# Fitting a helical minibinder to a Nudix hydrolase

How do you cover a greasy patch that is edged with charges? This site, on a Nudix hydrolase domain-containing protein from the unclassified Microgenomates group, mixes leucines, isoleucines and tyrosines with acidic and basic side chains. A binder has to bury the oily parts without stranding polar groups away from water.

Target sequence: MQSKKSMPRKIIVGGLGLPINTEGQYLLTRRNAPDLKAWHNKWQVAGGALEFGETPEETTLRELEEELRVKARIIYPLPIVKTSIWYGHETARRFDSQIVLVVYLVDIGNQAVDISYENETNSFGWFTHKQVMRLDTLPLTRDIVAAAETMCSQYGLRRLLE

Starting minibinder, 82 residues: MSKLSKIEEAEEAIKEAMYYAKKLKKNINEEDLEKRRSNIWRLFAALASMNEEERKKIMSSADYKELEKMSKEVRKKKKAKR

Computed backbone of the complex, before any changes:
């Protein structure tokens, strides 16, 4: 049994935006993290860590503009909230992180997504719920999309939107 | 003007969505598609905040059913324009 070493522990709050279109598809991004094997080429919901003084909504909108070059609009006020623990020895990091993700459904209309201005994302795509379930995703990504699918399937909404 | 109740929000969202659906049947365009979509999301937010009885009342209303019919027509017209 390996000798156990204590790592610093952080709680990180993320603001994420999950775009949905009128065809019932969700926009996901693929991480470019070649030095972080656990994360590299995994599909995720776009976003990032809250900065001091931001609300989760502000983080979400800022991160989508920075990463995807889109001006998103939050279309439903209640977020999906998910949490996970990322142990440093499993992710090749020097700390353990408890991740709290605050996820908003967003509308980006017909804006073109542009990932060329940063290197943390190497692909993007629009996927149905079923397609997302077959993607190689970060652990919480499938749960987030499943929750969004449940929300969007309520009250005949998807039929009205399409 | 003061805040609308959740029922009034849903009723107004339905009427606005129908207004834009009617315009879209005449001329498909991105501005009116966005405005209709916005009001459908507004309707969803209102319905999600209601109790079950209130939701049933709204979703069984004549206006809601007409919106469903008009939405099907807009979807067909949108696909024909592709």

Every structure and binding outcome here is computed, not measured. Each step makes one edit to the binder and is compared with the current lead, the best design so far.

## Around the target's C-terminal tail

What does Arg75Lys do in binder helix 4?

Result: Predicted binding holds steady, and the lead keeps arginine. Lysine still rests against target Glu162 but loses the hydrogen bond to the backbone of target Arg159, so that bond looks dispensable.

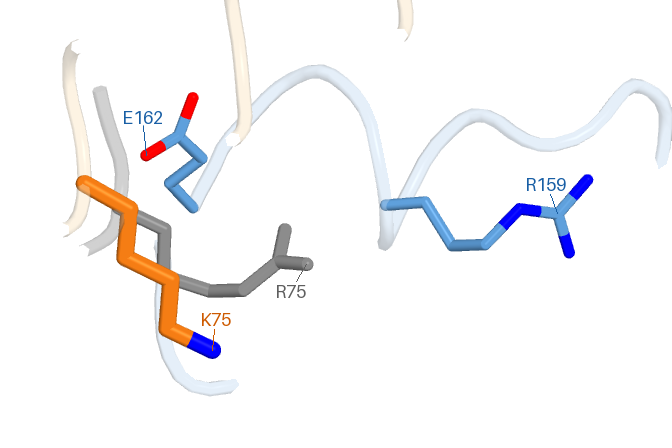
Arg75Lys beside target Arg159 and Glu162, with the old side chain gray, the new one orange and target residues blue. Dashes in these pictures mark polar contacts in a single prediction; the text follows the consensus of the predictions, so the two can differ.

How does Arg37Met fare in helix 2?

Result: The variant is predicted to bind far worse. Arg37 forms a salt bridge with target Asp107 and lies against target Leu161, whereas the methionine version has no reliable placement. Methionine offers a greasy chain but no charge, which suggests the pairing matters.

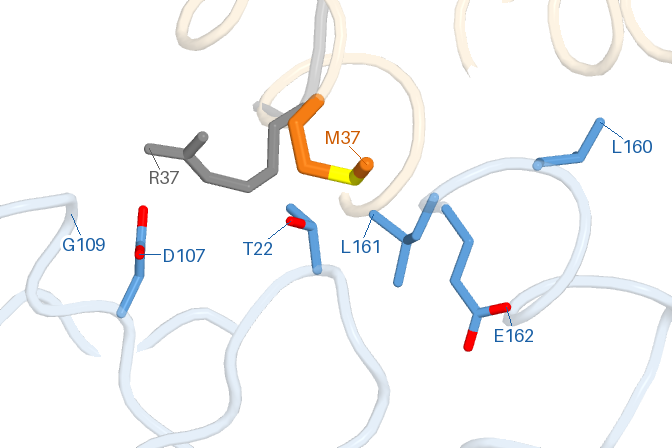
Arg37Met laid onto the earlier pose, near target Asp107, Leu161 and Glu162.

What about Ser71Ala in helix 4?

Result: This design is predicted to bind better and becomes the current lead. Both side chains touch target Leu160, and binder Arg75 loses its bond to the target Arg159 backbone. Alanine plausibly suits a leucine neighbor better than a hydroxyl does, and it also favors helices.

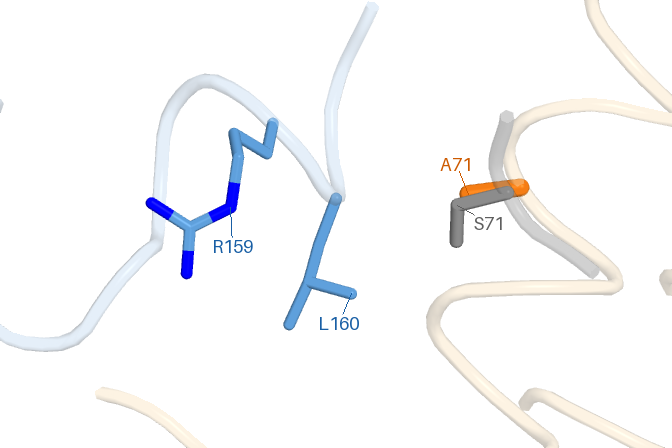
Ser71Ala with target Arg159 and Leu160.

## The target's tyrosines and their surroundings

What happens with Arg55Phe in helix 3?

Result: Predicted binding is much worse. Arg55 lies against target Tyr155, and with phenylalanine no convincing complex emerges. A positive charge can interact favorably with an aromatic ring, and a neutral ring may be a poor substitute.

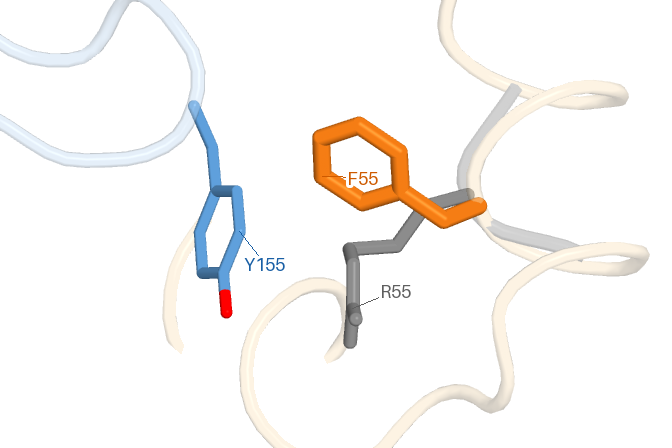
Arg55Phe laid onto the earlier pose beside target Tyr155.

How does helix 2 respond to Ala45Val?

Result: Valine is predicted to bind worse. Position 45, which touches target Tyr76 as alanine in the starting design, now meets target Ile75. The branched side chain may shift the fit, and it is less comfortable in a helix.

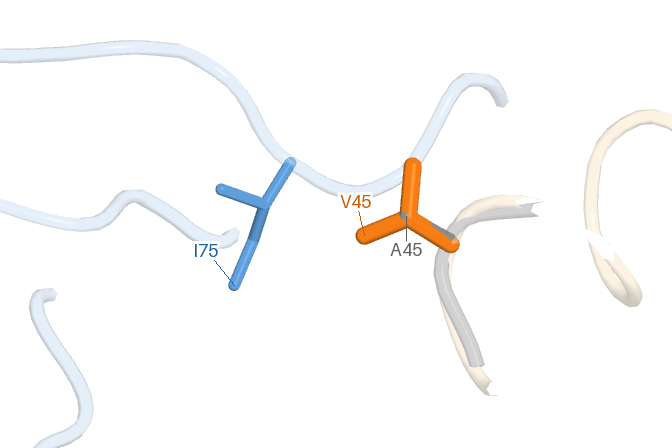
Ala45Val near target Ile75, with the old binder laid onto the new pose.

What follows from the charge reversal Glu68Lys in helix 4?

Result: Predicted binding is about the same, so glutamate stays. Glu68 pairs with target Arg159 and touches target Leu160, while lysine gives up both and puts like charges close together. Binder Arg75 regains its bond to the target Arg159 backbone, which may compensate.

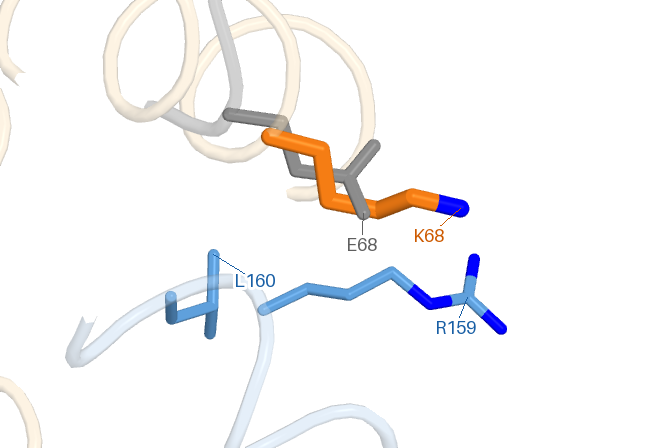
Glu68Lys with target Arg159 and Leu160.

Where does Leu47Ile, in helix 2, leave the design?

Result: It is predicted to bind worse. Both isomers sit against target Tyr155, so the contacts don't explain the drop. Branching next to the backbone is one possible cause.

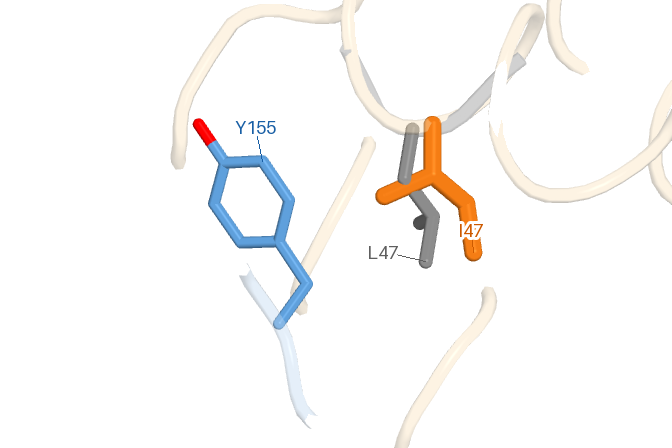
Leu47Ile beside target Tyr155.

## The polar start of helix 2

What does Arg36Gln change?

Result: Binding is predicted to get worse. Arg36 donates a hydrogen bond to the backbone of target Leu160, but the shorter glutamine finds no lasting partner. The neighborhood also rearranges: binder Trp41 gains a bond to target Asp107 and leaves target Leu105, Ile40 leaves target Leu161, and Glu34 loses its salt bridge to target Arg73. Arginine's reach may help hold this end in place.

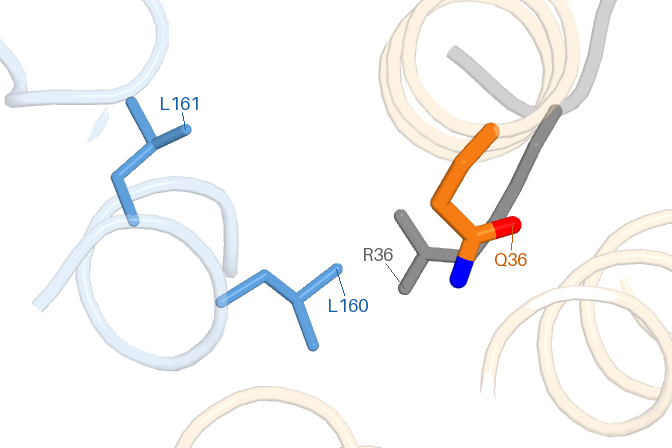
Arg36Gln with target Leu160 and Leu161.

And Glu34Asp?

Result: Predicted binding hardly moves, and the lead is unchanged. The shorter acid loses the salt bridge to target Arg73 and sits near the like-charged target Asp107, while binder Arg75 again bonds to the target Arg159 backbone. This outlying bridge seems optional.

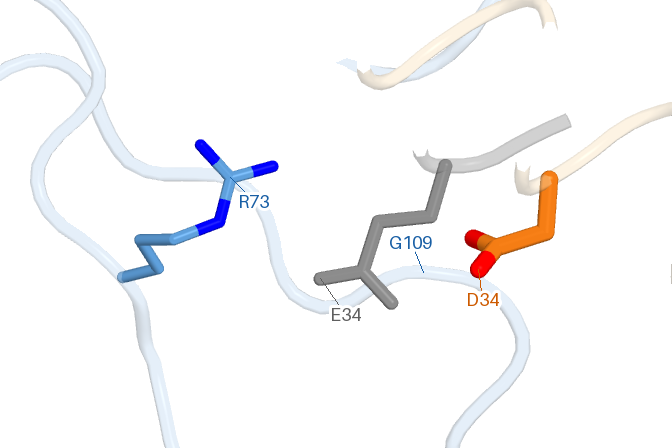
Glu34Asp with target Arg73 and Gly109.

## The nonpolar center and its flanks

How does Arg55Leu fare in helix 3?

Result: Leucine is predicted to bind far worse. Arginine's contact with target Tyr155 gives way to a complex that cannot be placed with confidence. Like phenylalanine, leucine lacks arginine's charge and reach.

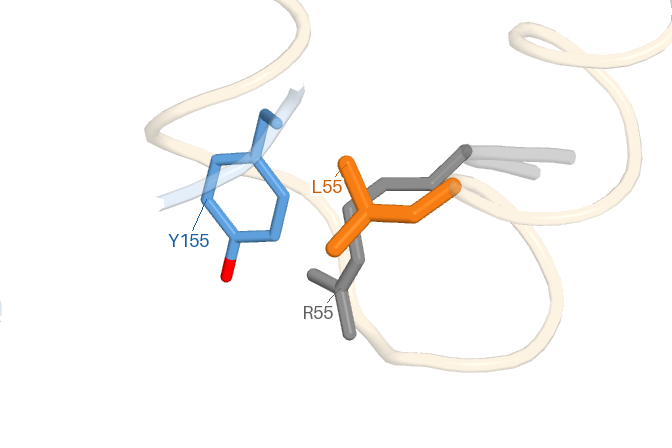
Arg55Leu laid onto the earlier pose beside target Tyr155.

What does Trp41Tyr bring to helix 2?

Result: The edit is predicted to bind better and joins Ser71Ala in the current lead. Tyrosine keeps tryptophan's contacts with target Ile75, Leu157 and Leu161, gives up Leu105, and hydrogen-bonds to Asp107. A smaller ring with a polar tip seems suited to this boundary between grease and charge. Elsewhere, binder Ala48 settles against target Tyr76 and Tyr155, Arg37 pairs with target Glu162, and Tyr64 loses its bond to the target Tyr155 backbone.

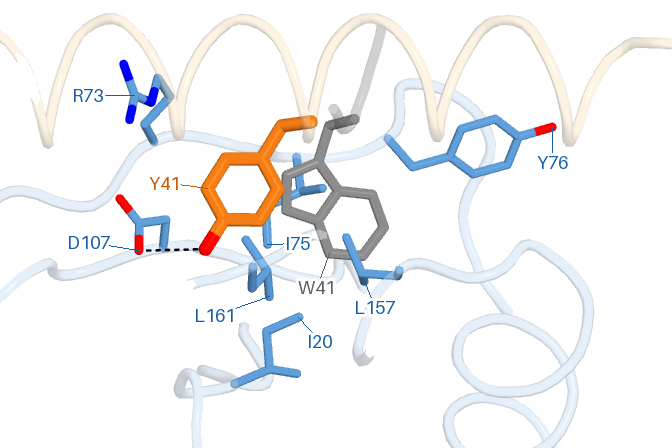
Trp41Tyr among target Ile20, Ile75, Asp107, Leu157 and Leu161.

What happens with Tyr64Asp in helix 4?

Result: The prediction is for much worse binding, with no dependable docked structure. Tyr64 covers target Leu160. Aspartate would remove that cover and set a charge beside a greasy side chain, both likely to be costly.

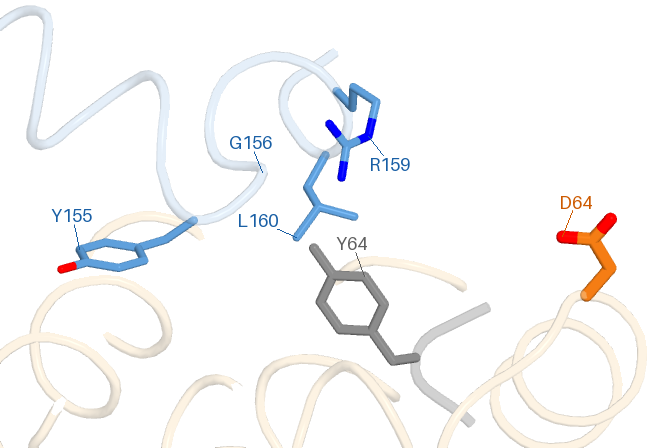
Tyr64Asp laid onto the earlier pose, near target Tyr155, Arg159 and Leu160.

How about Arg55Trp in helix 3?

Result: This variant is predicted to bind far worse. Again no trustworthy arrangement replaces the one with arginine against target Tyr155. Neutral hydrophobic side chains of different sizes all fare badly here, pointing to a need for arginine's charge or flexible shape.

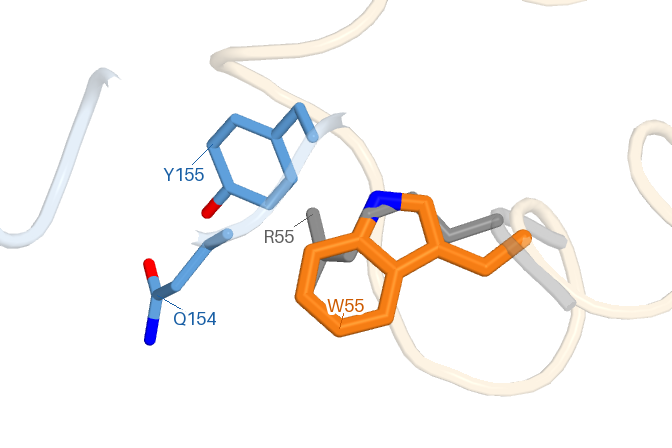
Arg55Trp laid onto the earlier pose beside target Gln154 and Tyr155.

What does Phe44Tyr do in helix 2?

Result: Tyrosine is predicted to bind better and is carried into the current lead. The ring stays against target Ile75, Tyr76, Tyr155 and Leu157. It trades packing on target Leu105 and Met151 for a hydrogen bond to the Met151 backbone. That bond plausibly outweighs the losses farther out, where binder Arg37 and Lys78 leave target Glu162 and Arg75 releases the target Leu161 backbone.

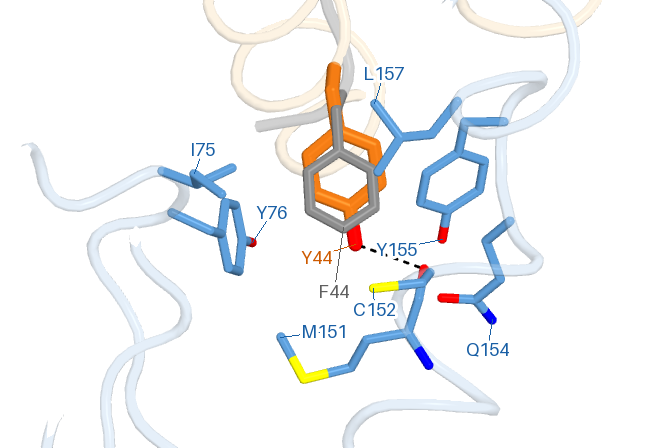
Phe44Tyr among target Ile75, Tyr76, Met151, Tyr155 and Leu157.

What comes of Ala48Ile, one turn along?

Result: Isoleucine is predicted to bind worse. It touches target Tyr76 and Tyr155 as alanine does, but binder Tyr44 loses contact with target Tyr155, perhaps through crowding. New links from binder Arg36 to target Glu162 and from Arg75 to the target Leu161 backbone do not make up the difference.

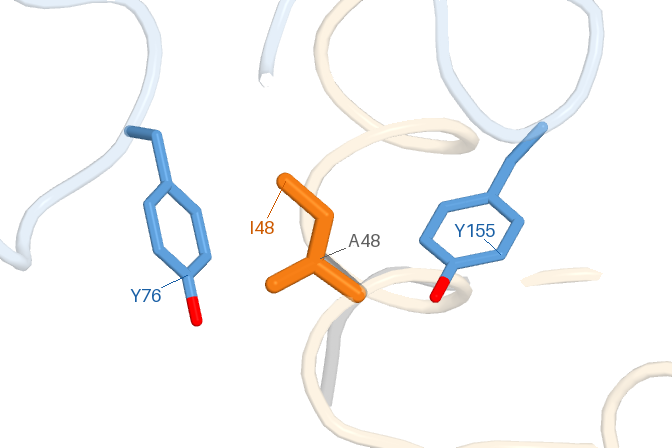
Ala48Ile with target Tyr76 and Tyr155.

## What this target wants

The best design combines Ser71Ala, Trp41Tyr and Phe44Tyr. It is predicted to bind far better than the start, with a confidently modelled interface.

Final sequence: MSKLSKIEEAEEAIKEAMYYAKKLKKNINEEDLEKRRSNIYRLYAALASMNEEERKKIMSSADYKELEKMAKEVRKKKKAKR

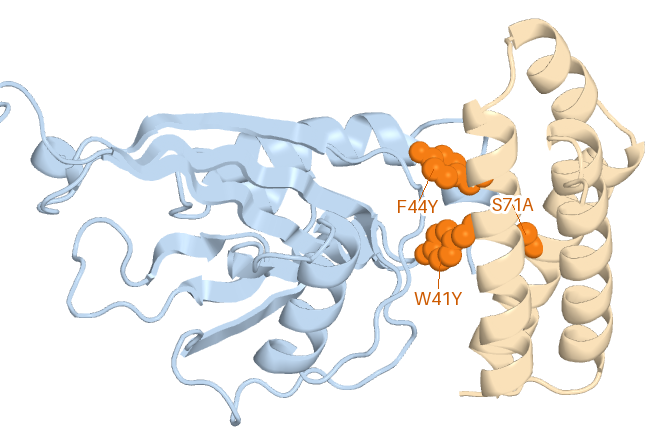
The final complex, with the target pale blue, the binder pale orange and the side chains that differ from the start as orange spheres.

The predictions favor tyrosines at binder positions 41 and 44, their rings covering the patch around target Ile75 and Leu157. Tyr44 bonds to the target Met151 backbone. Tyr41 stays against target Asp107, though its hydrogen bond is absent from the final model. Around target Leu160, the models favor Tyr64 over an acid and Ala71 over serine.

They also favor arginine at binder position 37 for target Asp107, at 36 for the target Leu160 backbone, and at 55 against target Tyr155. The outlying positions 34, 68 and 75 tolerate the edits tried.

The changes to avoid, by these predictions, are neutral replacements for the arginines at 36, 37 and 55, and valine or isoleucine near the target's tyrosines, where Ala45, Leu47 and Ala48 are preferred.